Q: What is the target, and where does the binder sit?

A: It is 5-amino-6-(5-phosphoribosylamino)uracil reductase from Conexibacter. The site spans helices and loops rich in arginine and glutamate.

Q: The target sequence is: MEFTRLFPSAGVVDTAELLGDLGLGARAHADRPYVVTNFAATVDGRIAIDGRSGGIGDDGDHDLFRRLRTQGDALLVGTGTIAQEEYSRPIRRADLRAIRERIGLEPVPPLVTVTRSGRLPLEIPLFHDPEAHVIVYTTIEMAVPDVPARVEVVRLEEGDRPLLTGALRDLRRARGIRSVLCEGGPALLSGLLHERLVDELFLTVAPLLAGGGSADPMTTGAPLTPPDALELLWALERRGSLYLRYRVR

The starting design, a 71-residue minibinder, is: MDLEALAEKAKRYLFDFDPEELARIIADPEERREFKRNAFRKYGRRYVPGVTPAELDSEDLQDRFYEFLMR

Co-folded model of the target and the binder:
Amino acid sequence: MEFTRLFPSAGVVDTAELLGDLGLGARAHADRPYVVTNFAATVDGRIAIDGRSGGIGDDGDHDLFRRLRTQGDALLVGTGTIAQEEYSRPIRRADLRAIRERIGLEPVPPLVTVTRSGRLPLEIPLFHDPEAHVIVYTTIEMAVPDVPARVEVVRLEEGDRPLLTGALRDLRRARGIRSVLCEGGPALLSGLLHERLVDELFLTVAPLLAGGGSADPMTTGAPLTPPDALELLWALERRGSLYLRYRVR
Amino acid sequence: MDLEALAEKAKRYLFDFDPEELARIIADPEERREFKRNAFRKYGRRYVPGVTPAELDSEDLQDRFYEFLMR
Repeated sequence: MEFTRLFPSAGVVDTAELLGDLGLGARAHADRPYVVTNFAATVDGRIAIDGRSGGIGDDGDHDLFRRLRTQGDALLVGTGTIAQEEYSRPIRRADLRAIRERIGLEPVPPLVTVTRSGRLPLEIPLFHDPEAHVIVYTTIEMAVPDVPARVEVVRLEEGDRPLLTGALRDLRRARGIRSVLCEGGPALLSGLLHERLVDELFLTVAPLLAGGGSADPMTTGAPLTPPDALELLWALERRGSLYLRYRVR
Repeated sequence: MDLEALAEKAKRYLFDFDPEELARIIADPEERREFKRNAFRKYGRRYVPGVTPAELDSEDLQDRFYEFLMR
């Protein structure tokens, strides 16, 4: 899909070429994967309108979202988000799997999630797909659910590290996962930011004002003190939407 | 509930499938039923204000939504 690039230099770019190989795994840390996040929001910073996530992303956002899934070794998603969005197997299409194989990744990425309660939304399509691979990190004793999907439960030791730091360390050291795409939600992003685990942010800015009221913010929880500084890596435009890529400093 | 409008928003869901996979799903009655349910639940939760669990699980609404989706 063609976008107008505004930064670092003006031009027309094709997302198939731009997102063909981001090289994320080569940027892995010694003890954790490289972590990239992806969100869509209104100009005034809301990720939902009237409690619904629909209507914010456009065709450009959907194209970038789909292509970003070809670039990370694994996906990282909160249990609330996979339930609310009725997640299925992350990649079905043969052409998207071929992109992953070409850059040395597993054709279908594992979906990683974290639970403190041990509860999983087992009724959603993800857990009923025998080609799906789900890795669950927790600190409690938890049975492997009896579902068609391949589910692994990894219990982390209490008191060793914060839960997300421990999960990412296990992914990197025990599982050879060098890069992770985080698809939300707001609580998971807040946790990652507070543990200083985010390397890049992809943000679609929809040309909408949602206003105040009950609209959901991109992150929840306590504020960052001080705020994290970002470096702009690129800015793309299509039909009034902006598609931003930031590095977290 | 405006099922035609909802189905129009849901046409992008079809792009998540290989054409061969989608054709197989449509041809098999059990896979088609599960596809209708999954698509309607996903887009109903995303776009329909105040939608209830009973509405999301209604086979009548799922079937009517599917007829618009596959036009």

What kind of evidence is there?

A: Every structure and binding outcome here is computed, with nothing measured.

Q: In the binder's first helix, Phe15 makes a backbone hydrogen bond to target Arg93. What's p.Phe15Leu likely to do to binding?

A: Likely enhance it, so this candidate becomes the current lead. Leu15 makes the same bond, and the contacts don't explain the gain.

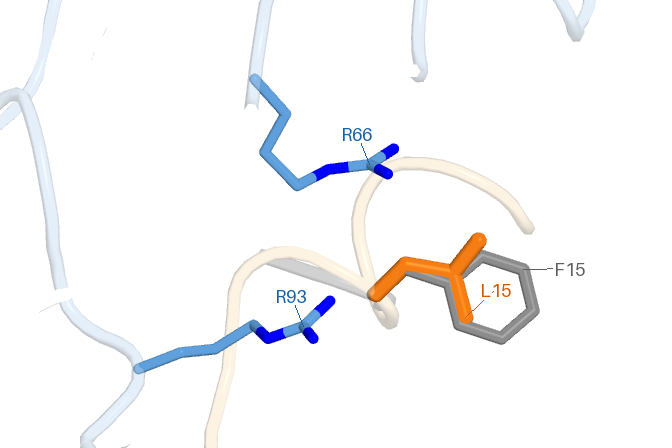
The p.Phe15Leu replacement near target Arg66 and Arg93, with the old side chain gray, the new one orange and target residues blue. The close-ups each come from a single predicted structure, whose polar contacts are dashed; only those that persist from model to model count as bonds in the text.

Q: Binder Arg46, in the third helix, rests against target Gly54, bonds to it backbone to backbone, and forms a salt bridge with Glu85. True or false: p.Arg46Lys would outperform the current lead.

A: False, the two are predicted to tie, and the lead stands. Lysine keeps all these contacts, so either positive side chain seems to serve.

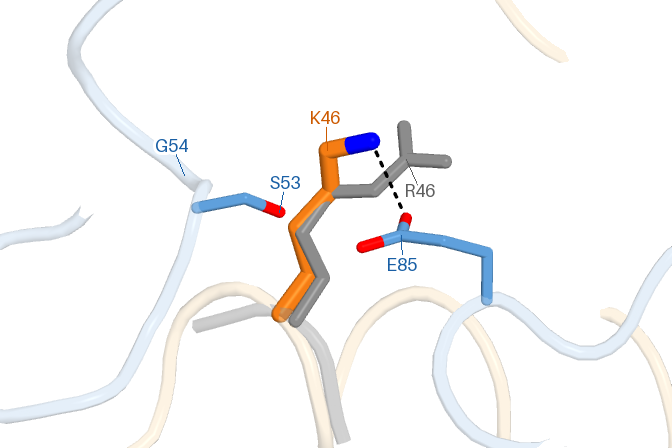
The p.Arg46Lys replacement beside target Ser53, Gly54 and Glu85.

Q: The binder's first-helix Asp16 pairs with target Arg66. Its third-helix Arg45 pairs with target Glu86 and hydrogen-bonds to Arg52 and Gln84. What would you expect from p.Asp16Gln with p.Arg45Gln?

A: Probably much weaker binding, with no reliable placement on the target. Neutralizing both salt bridges may be why, though their effects can't be separated.

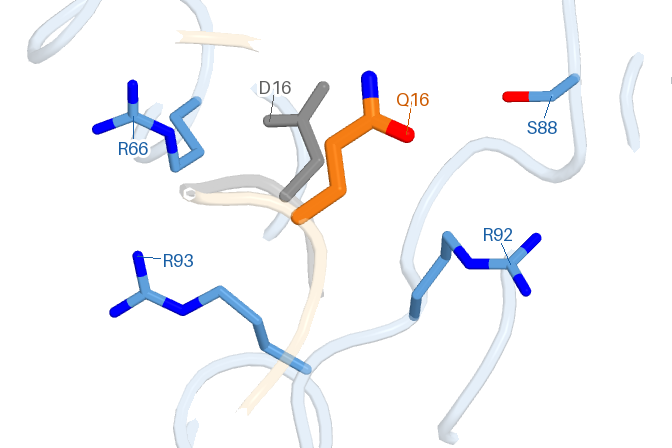
The p.Asp16Gln replacement, overlaid on the earlier pose, with target Arg66, Ser88, Arg92 and Arg93.

Q: Binder loop residue Asp18 touches target Arg93 and bonds to Ala94's backbone, near the like-charged Asp95. The binder's second-helix Glu21 pairs with target Arg89 and Arg92, and its third-helix Tyr47 lies against target Gly54. Does binding survive p.Asp18Gln, p.Glu21Leu and p.Tyr47Leu intact?

A: No, it is predicted to weaken sharply, and no dependable pose emerges. Any relief of repulsion near Asp95 is presumably outweighed by lost salt bridges or packing.

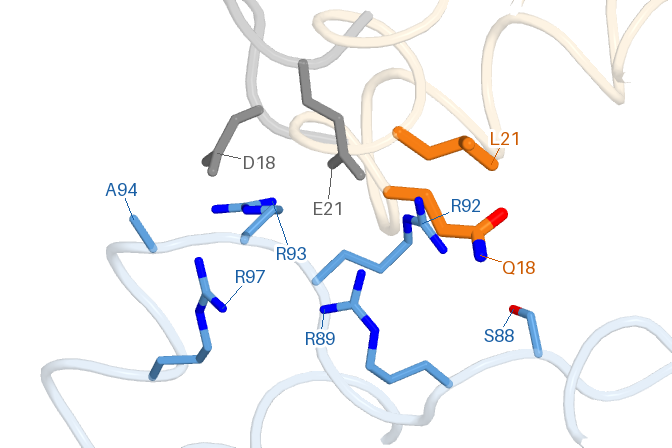
The p.Asp18Gln and p.Glu21Leu replacements, overlaid on the earlier pose, with target Ser88, Arg89, Arg92, Arg93, Ala94 and Arg97.

Q: Binder Lys42, in the third helix, hydrogen-bonds to target Glu85's backbone and leans on Glu86. Is p.Lys42Arg favourable or unfavourable?

A: Unfavourable, in the prediction. Arginine only grazes target Glu85, Glu86 and Ser88. The charge is unchanged, so its broader tip may fit less well.

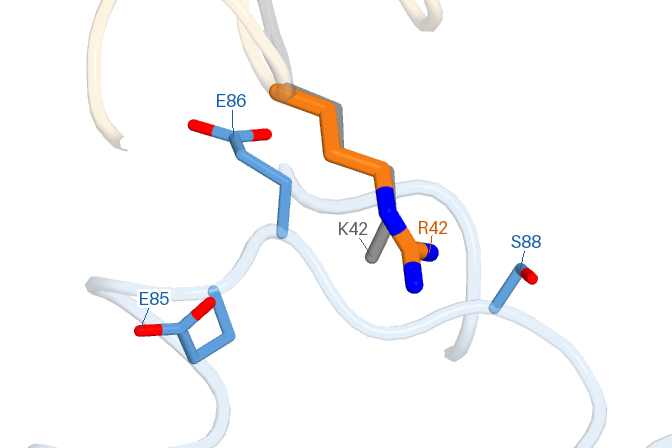
The p.Lys42Arg replacement beside target Glu85, Glu86 and Ser88.

Q: Phe17, in a binder loop, sits against target Arg92. Tell me plainly whether p.Phe17Tyr helps or harms.

A: Neither, really, as modelled, so the lead is unchanged. Tyrosine's ring meets Arg92 too, and its hydroxyl appears to add little.

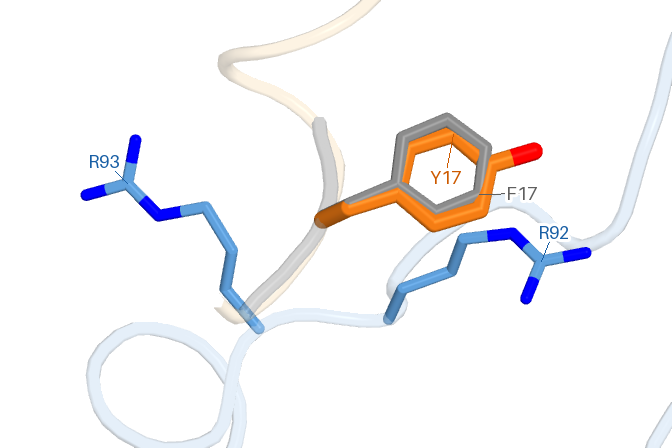
The p.Phe17Tyr replacement beside target Arg92 and Arg93.

Q: Binder Arg41, in the third helix, lies against target Glu86 and forms a salt bridge with it. What's p.Arg41Asn likely to do to binding?

A: Likely diminish it greatly. The candidate has no trustworthy pose, plausibly because short, neutral asparagine cannot replace that charge pair.

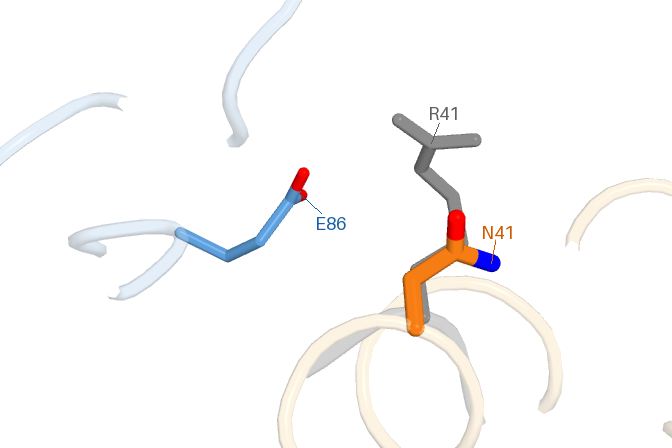
The p.Arg41Asn replacement with target Glu86.

Q: Back to binder Lys42, which touches target Glu86 and the Glu85 backbone. True or false: p.Lys42Thr would outperform the current lead.

A: False, it is predicted to fall far behind, with its placement unresolved. Threonine is short and uncharged. Since arginine also loses, this position seems to need lysine's slender reach, perhaps along with its charge.

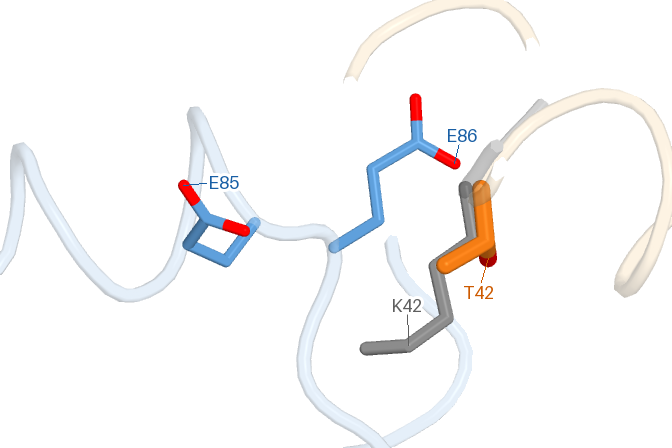
The p.Lys42Thr replacement with target Glu85 and Glu86.

Q: Binder Arg12, in the first helix, touches and hydrogen-bonds to target His62, while binder Phe17 meets target Arg92. What would you expect p.Arg12Glu with p.Phe17Tyr to do to binding?

A: Probably strengthen it greatly, and both enter the current lead. Glu12 stays against His62 and gains a salt bridge and a backbone hydrogen bond with target Arg66. Tyr17 still meets Arg92. Because tyrosine alone is neutral, the charge reversal likely drives the gain, giving Arg66 an opposite charge in place of a like one.

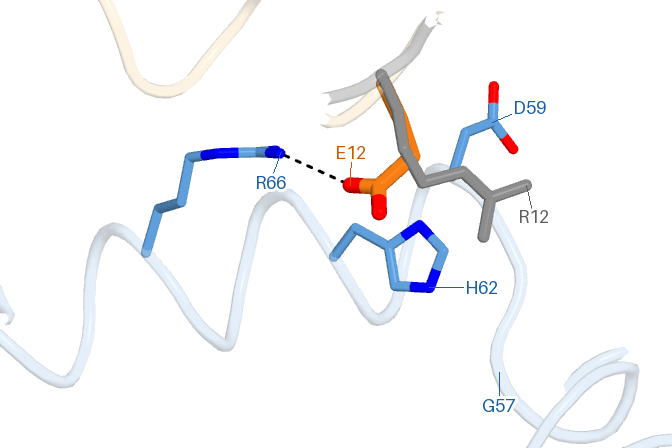
The p.Arg12Glu replacement among target Gly57, Asp59, His62 and Arg66.

Q: Binder Asp16 pairs with target Arg66, Arg45 holds target Gln84 and Glu86, and Tyr47 covers target Gly54. Does binding survive p.Asp16Trp, p.Arg45Gly and p.Tyr47Ser intact?

A: No, predicted binding drops steeply, and no convincing complex forms. The candidate gives up salt bridges and Tyr47's ring, and glycine may loosen the helix. Any of these could contribute.

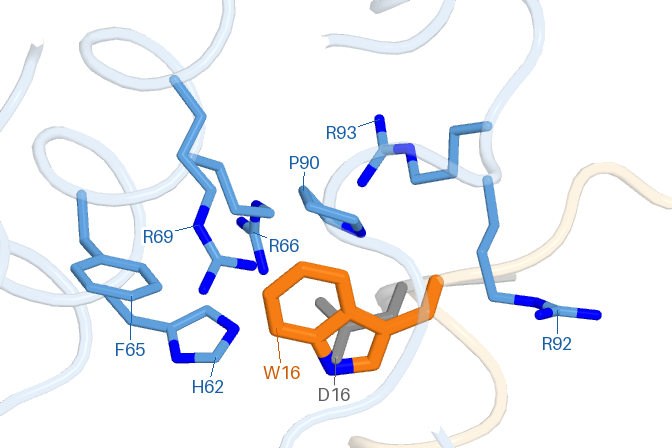
The p.Asp16Trp replacement with target His62, Phe65, Arg66, Arg69, Pro90, Arg92 and Arg93.

Q: Beyond binder Arg45, with its hold on target Gln84 and Glu86, comes a loop where Val48 brushes target Arg52 and Pro49 rests on it. Are p.Arg45Tyr, p.Val48Asp and p.Pro49Gln together favourable or unfavourable?

A: Strongly unfavourable, as computed. Tyr45 touches and hydrogen-bonds to Arg52 and Gln84, but has no bridge to Glu86. Asp48 only skims Arg52, as Gln49 does target Ile49, Asp50 and Arg52. The lost charge pair and proline packing are both plausible causes.

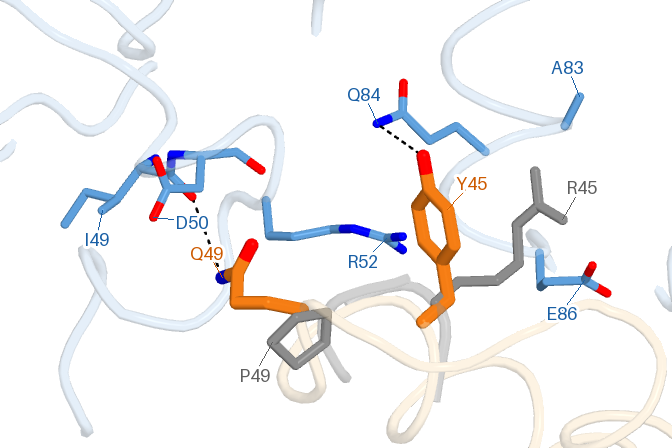
The p.Arg45Tyr and p.Pro49Gln replacements with target Ile49, Asp50, Arg52, Ala83, Gln84 and Glu86.

Q: Binder Glu21 bridges to target Arg89 and Arg92, and binder Arg45 to target Glu86. Plainly, does p.Glu21Gln with p.Arg45Leu help or harm?

A: It harms predicted binding. Gln21 bonds to Arg92's backbone, while Leu45 touches Glu86 and makes a backbone hydrogen bond to target Arg52. Elsewhere in the binder, Tyr17 gains a hydrogen bond to Arg92 and Lys42 loses its packing against Glu86. Neutral contacts apparently cannot repay the lost salt bridges.

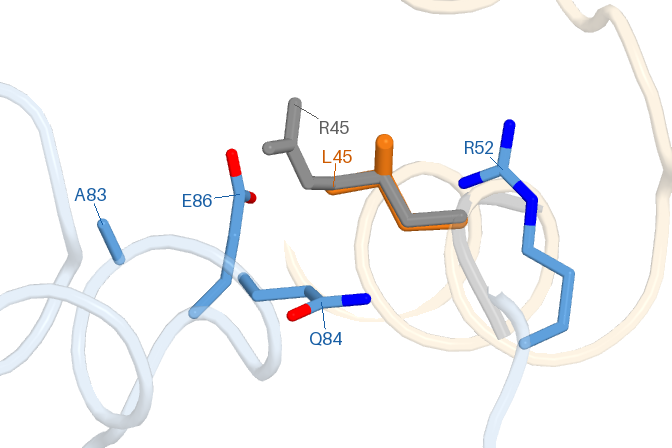
The p.Arg45Leu replacement with target Arg52, Ala83, Gln84 and Glu86.

Q: Binder Glu12 touches target His62 and pairs with Arg66. What's p.Glu12Tyr likely to do to binding?

A: Likely diminish it severely. Tyrosine lies against target Asp59 and His62 without bonding to Arg66, and binder Arg46 loses its bridge to target Glu85. This supports a need for negative charge at position 12.

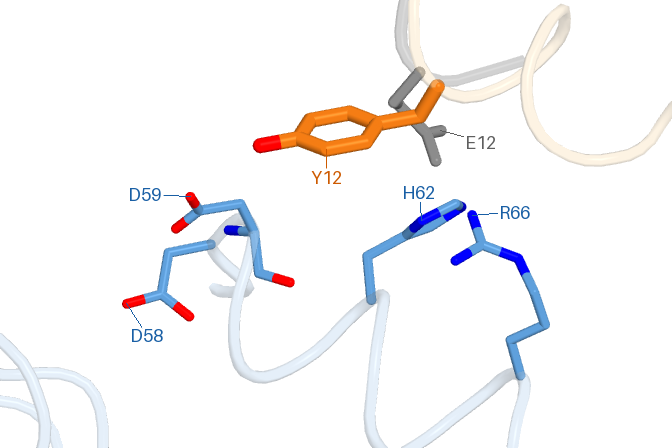
The p.Glu12Tyr replacement among target Asp58, Asp59, His62 and Arg66.

Q: Binder Asp16 pairs with target Arg66, whereas Glu34, in the binder's third helix, has no lasting contact. True or false: p.Asp16Gln with p.Glu34Tyr would outperform the current lead.

A: False, it is expected to do far worse, and its pose is uncertain. Losing the Asp16 salt bridge is the likelier cause, though that replacement isn't isolated.

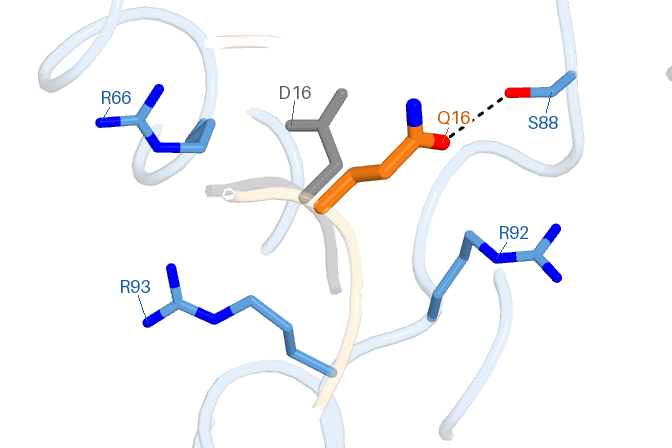
The p.Asp16Gln replacement with target Arg66, Ser88, Arg92 and Arg93.

Q: Along the binder's third helix, Glu34 lacks a steady partner, Asn38 touches target Pro125, and Arg46 engages target Gly54 and Glu85. What would you expect from p.Glu34Phe, p.Asn38His and p.Arg46Lys?

A: Probably stronger binding, and all three join the current lead. Phe34 settles against target Pro125 and His128. His38 keeps Pro125 and adds a hydrogen bond to target Glu86. Lys46 preserves arginine's contacts, and binder Lys42 gains a bridge to Glu85. Since p.Arg46Lys alone ties, the new rings probably help by extending the interface, though neither can be singled out.

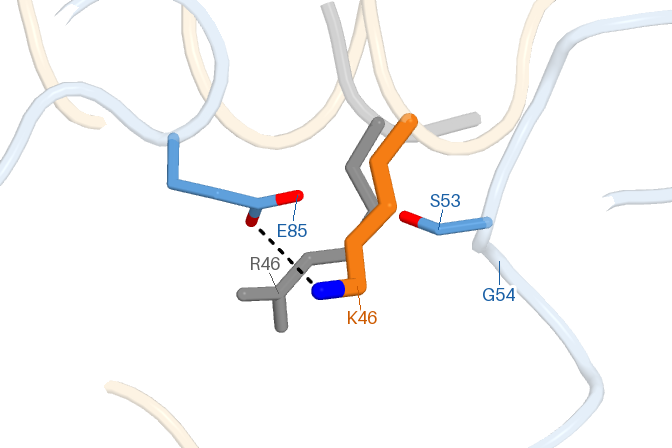
The p.Arg46Lys replacement with target Ser53, Gly54 and Glu85.

Q: Binder loop residue Pro49 rests on target Arg52. Does binding survive p.Pro49Ala intact?

A: Yes, it is predicted to be about the same, and the lead keeps proline. Alanine hardly reaches Arg52, suggesting that this contact matters little.

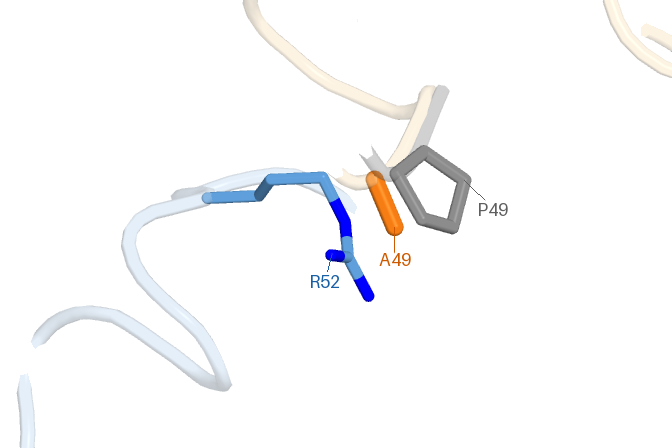
The p.Pro49Ala replacement beside target Arg52.

Q: Binder Asp16 pairs with target Arg66, Phe34 meets target Pro125 and His128, and Lys46 holds target Gly54 and Glu85. Are p.Asp16Ala, p.Phe34Met and p.Lys46Arg together favourable or unfavourable?

A: Very unfavourable, by prediction. Ala16 merely brushes target Arg92 and Arg93, Met34 finds no steady partner, and Arg46 keeps lysine's contacts. Binder Glu12 also loses its Arg66 bridge, and binder Glu21 its packing against Arg92. The damage probably starts at position 16, 34 or both.

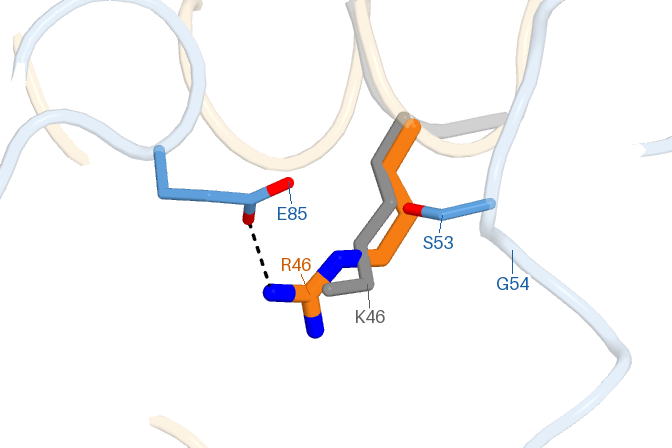
The p.Lys46Arg replacement beside target Ser53, Gly54 and Glu85.

Q: Binder Leu15 bonds through its backbone to target Arg93, Tyr17 lies on target Arg92, and Phe34 on target Pro125 and His128. Plainly, do p.Leu15Glu, p.Tyr17Phe and p.Phe34Ala help or harm?

A: They harm modelled binding. Glu15 keeps the backbone bond and pairs with target Arg66, and Phe17 still meets Arg92, but Ala34 loses contact. Binder Glu12 and Lys46 lose their respective bridges to target Arg66 and Glu85. The added acid may simply compete with Glu12, while the missing ring at 34 may cost packing.

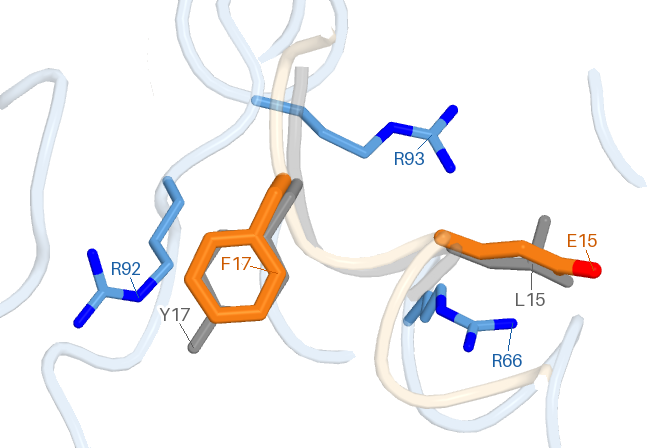
The p.Leu15Glu and p.Tyr17Phe replacements with target Arg66, Arg92 and Arg93.

Q: Which design comes out best overall?

A: The one carrying p.Arg12Glu, p.Phe15Leu, p.Phe17Tyr, p.Glu34Phe, p.Asn38His and p.Arg46Lys. It is predicted to bind far better than the start, with a confidently modelled interface.

Its sequence is: MDLEALAEKAKEYLLDYDPEELARIIADPEERRFFKRHAFRKYGRKYVPGVTPAELDSEDLQDRFYEFLMR

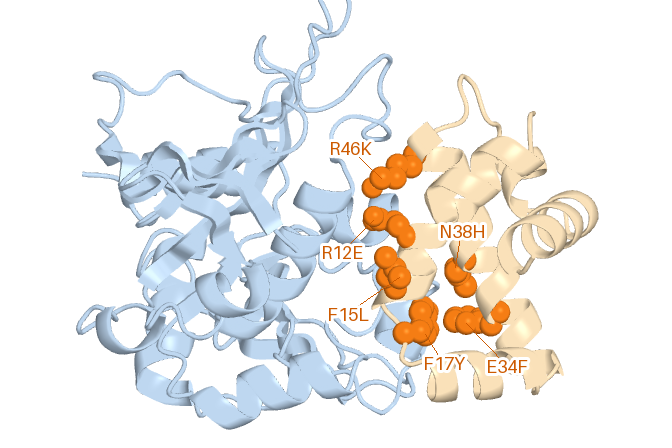
The whole final complex, with the target pale blue, the binder pale orange and side chains that differ from the start as orange spheres.

Q: What does this target want from a binder?

A: The predictions favour matching two oppositely charged patches. Binder acids at 12 and 16 face target Arg66, and one at 21 faces target Arg89 and Arg92. Binder Arg41, Lys42, Arg45 and either lysine or arginine at 46 answer target Glu85 and Glu86. Also favoured are leucine at 15 and the combination of Phe34 and His38 against target Pro125. Binder position 17 accepts phenylalanine or tyrosine, and 49 proline or alanine.

Single replacements argue against giving up Glu12 or Arg41, or exchanging Lys42 even for arginine. The predictions also discourage removing the charges at 16, 21 and 45, though that evidence comes only from combined replacements.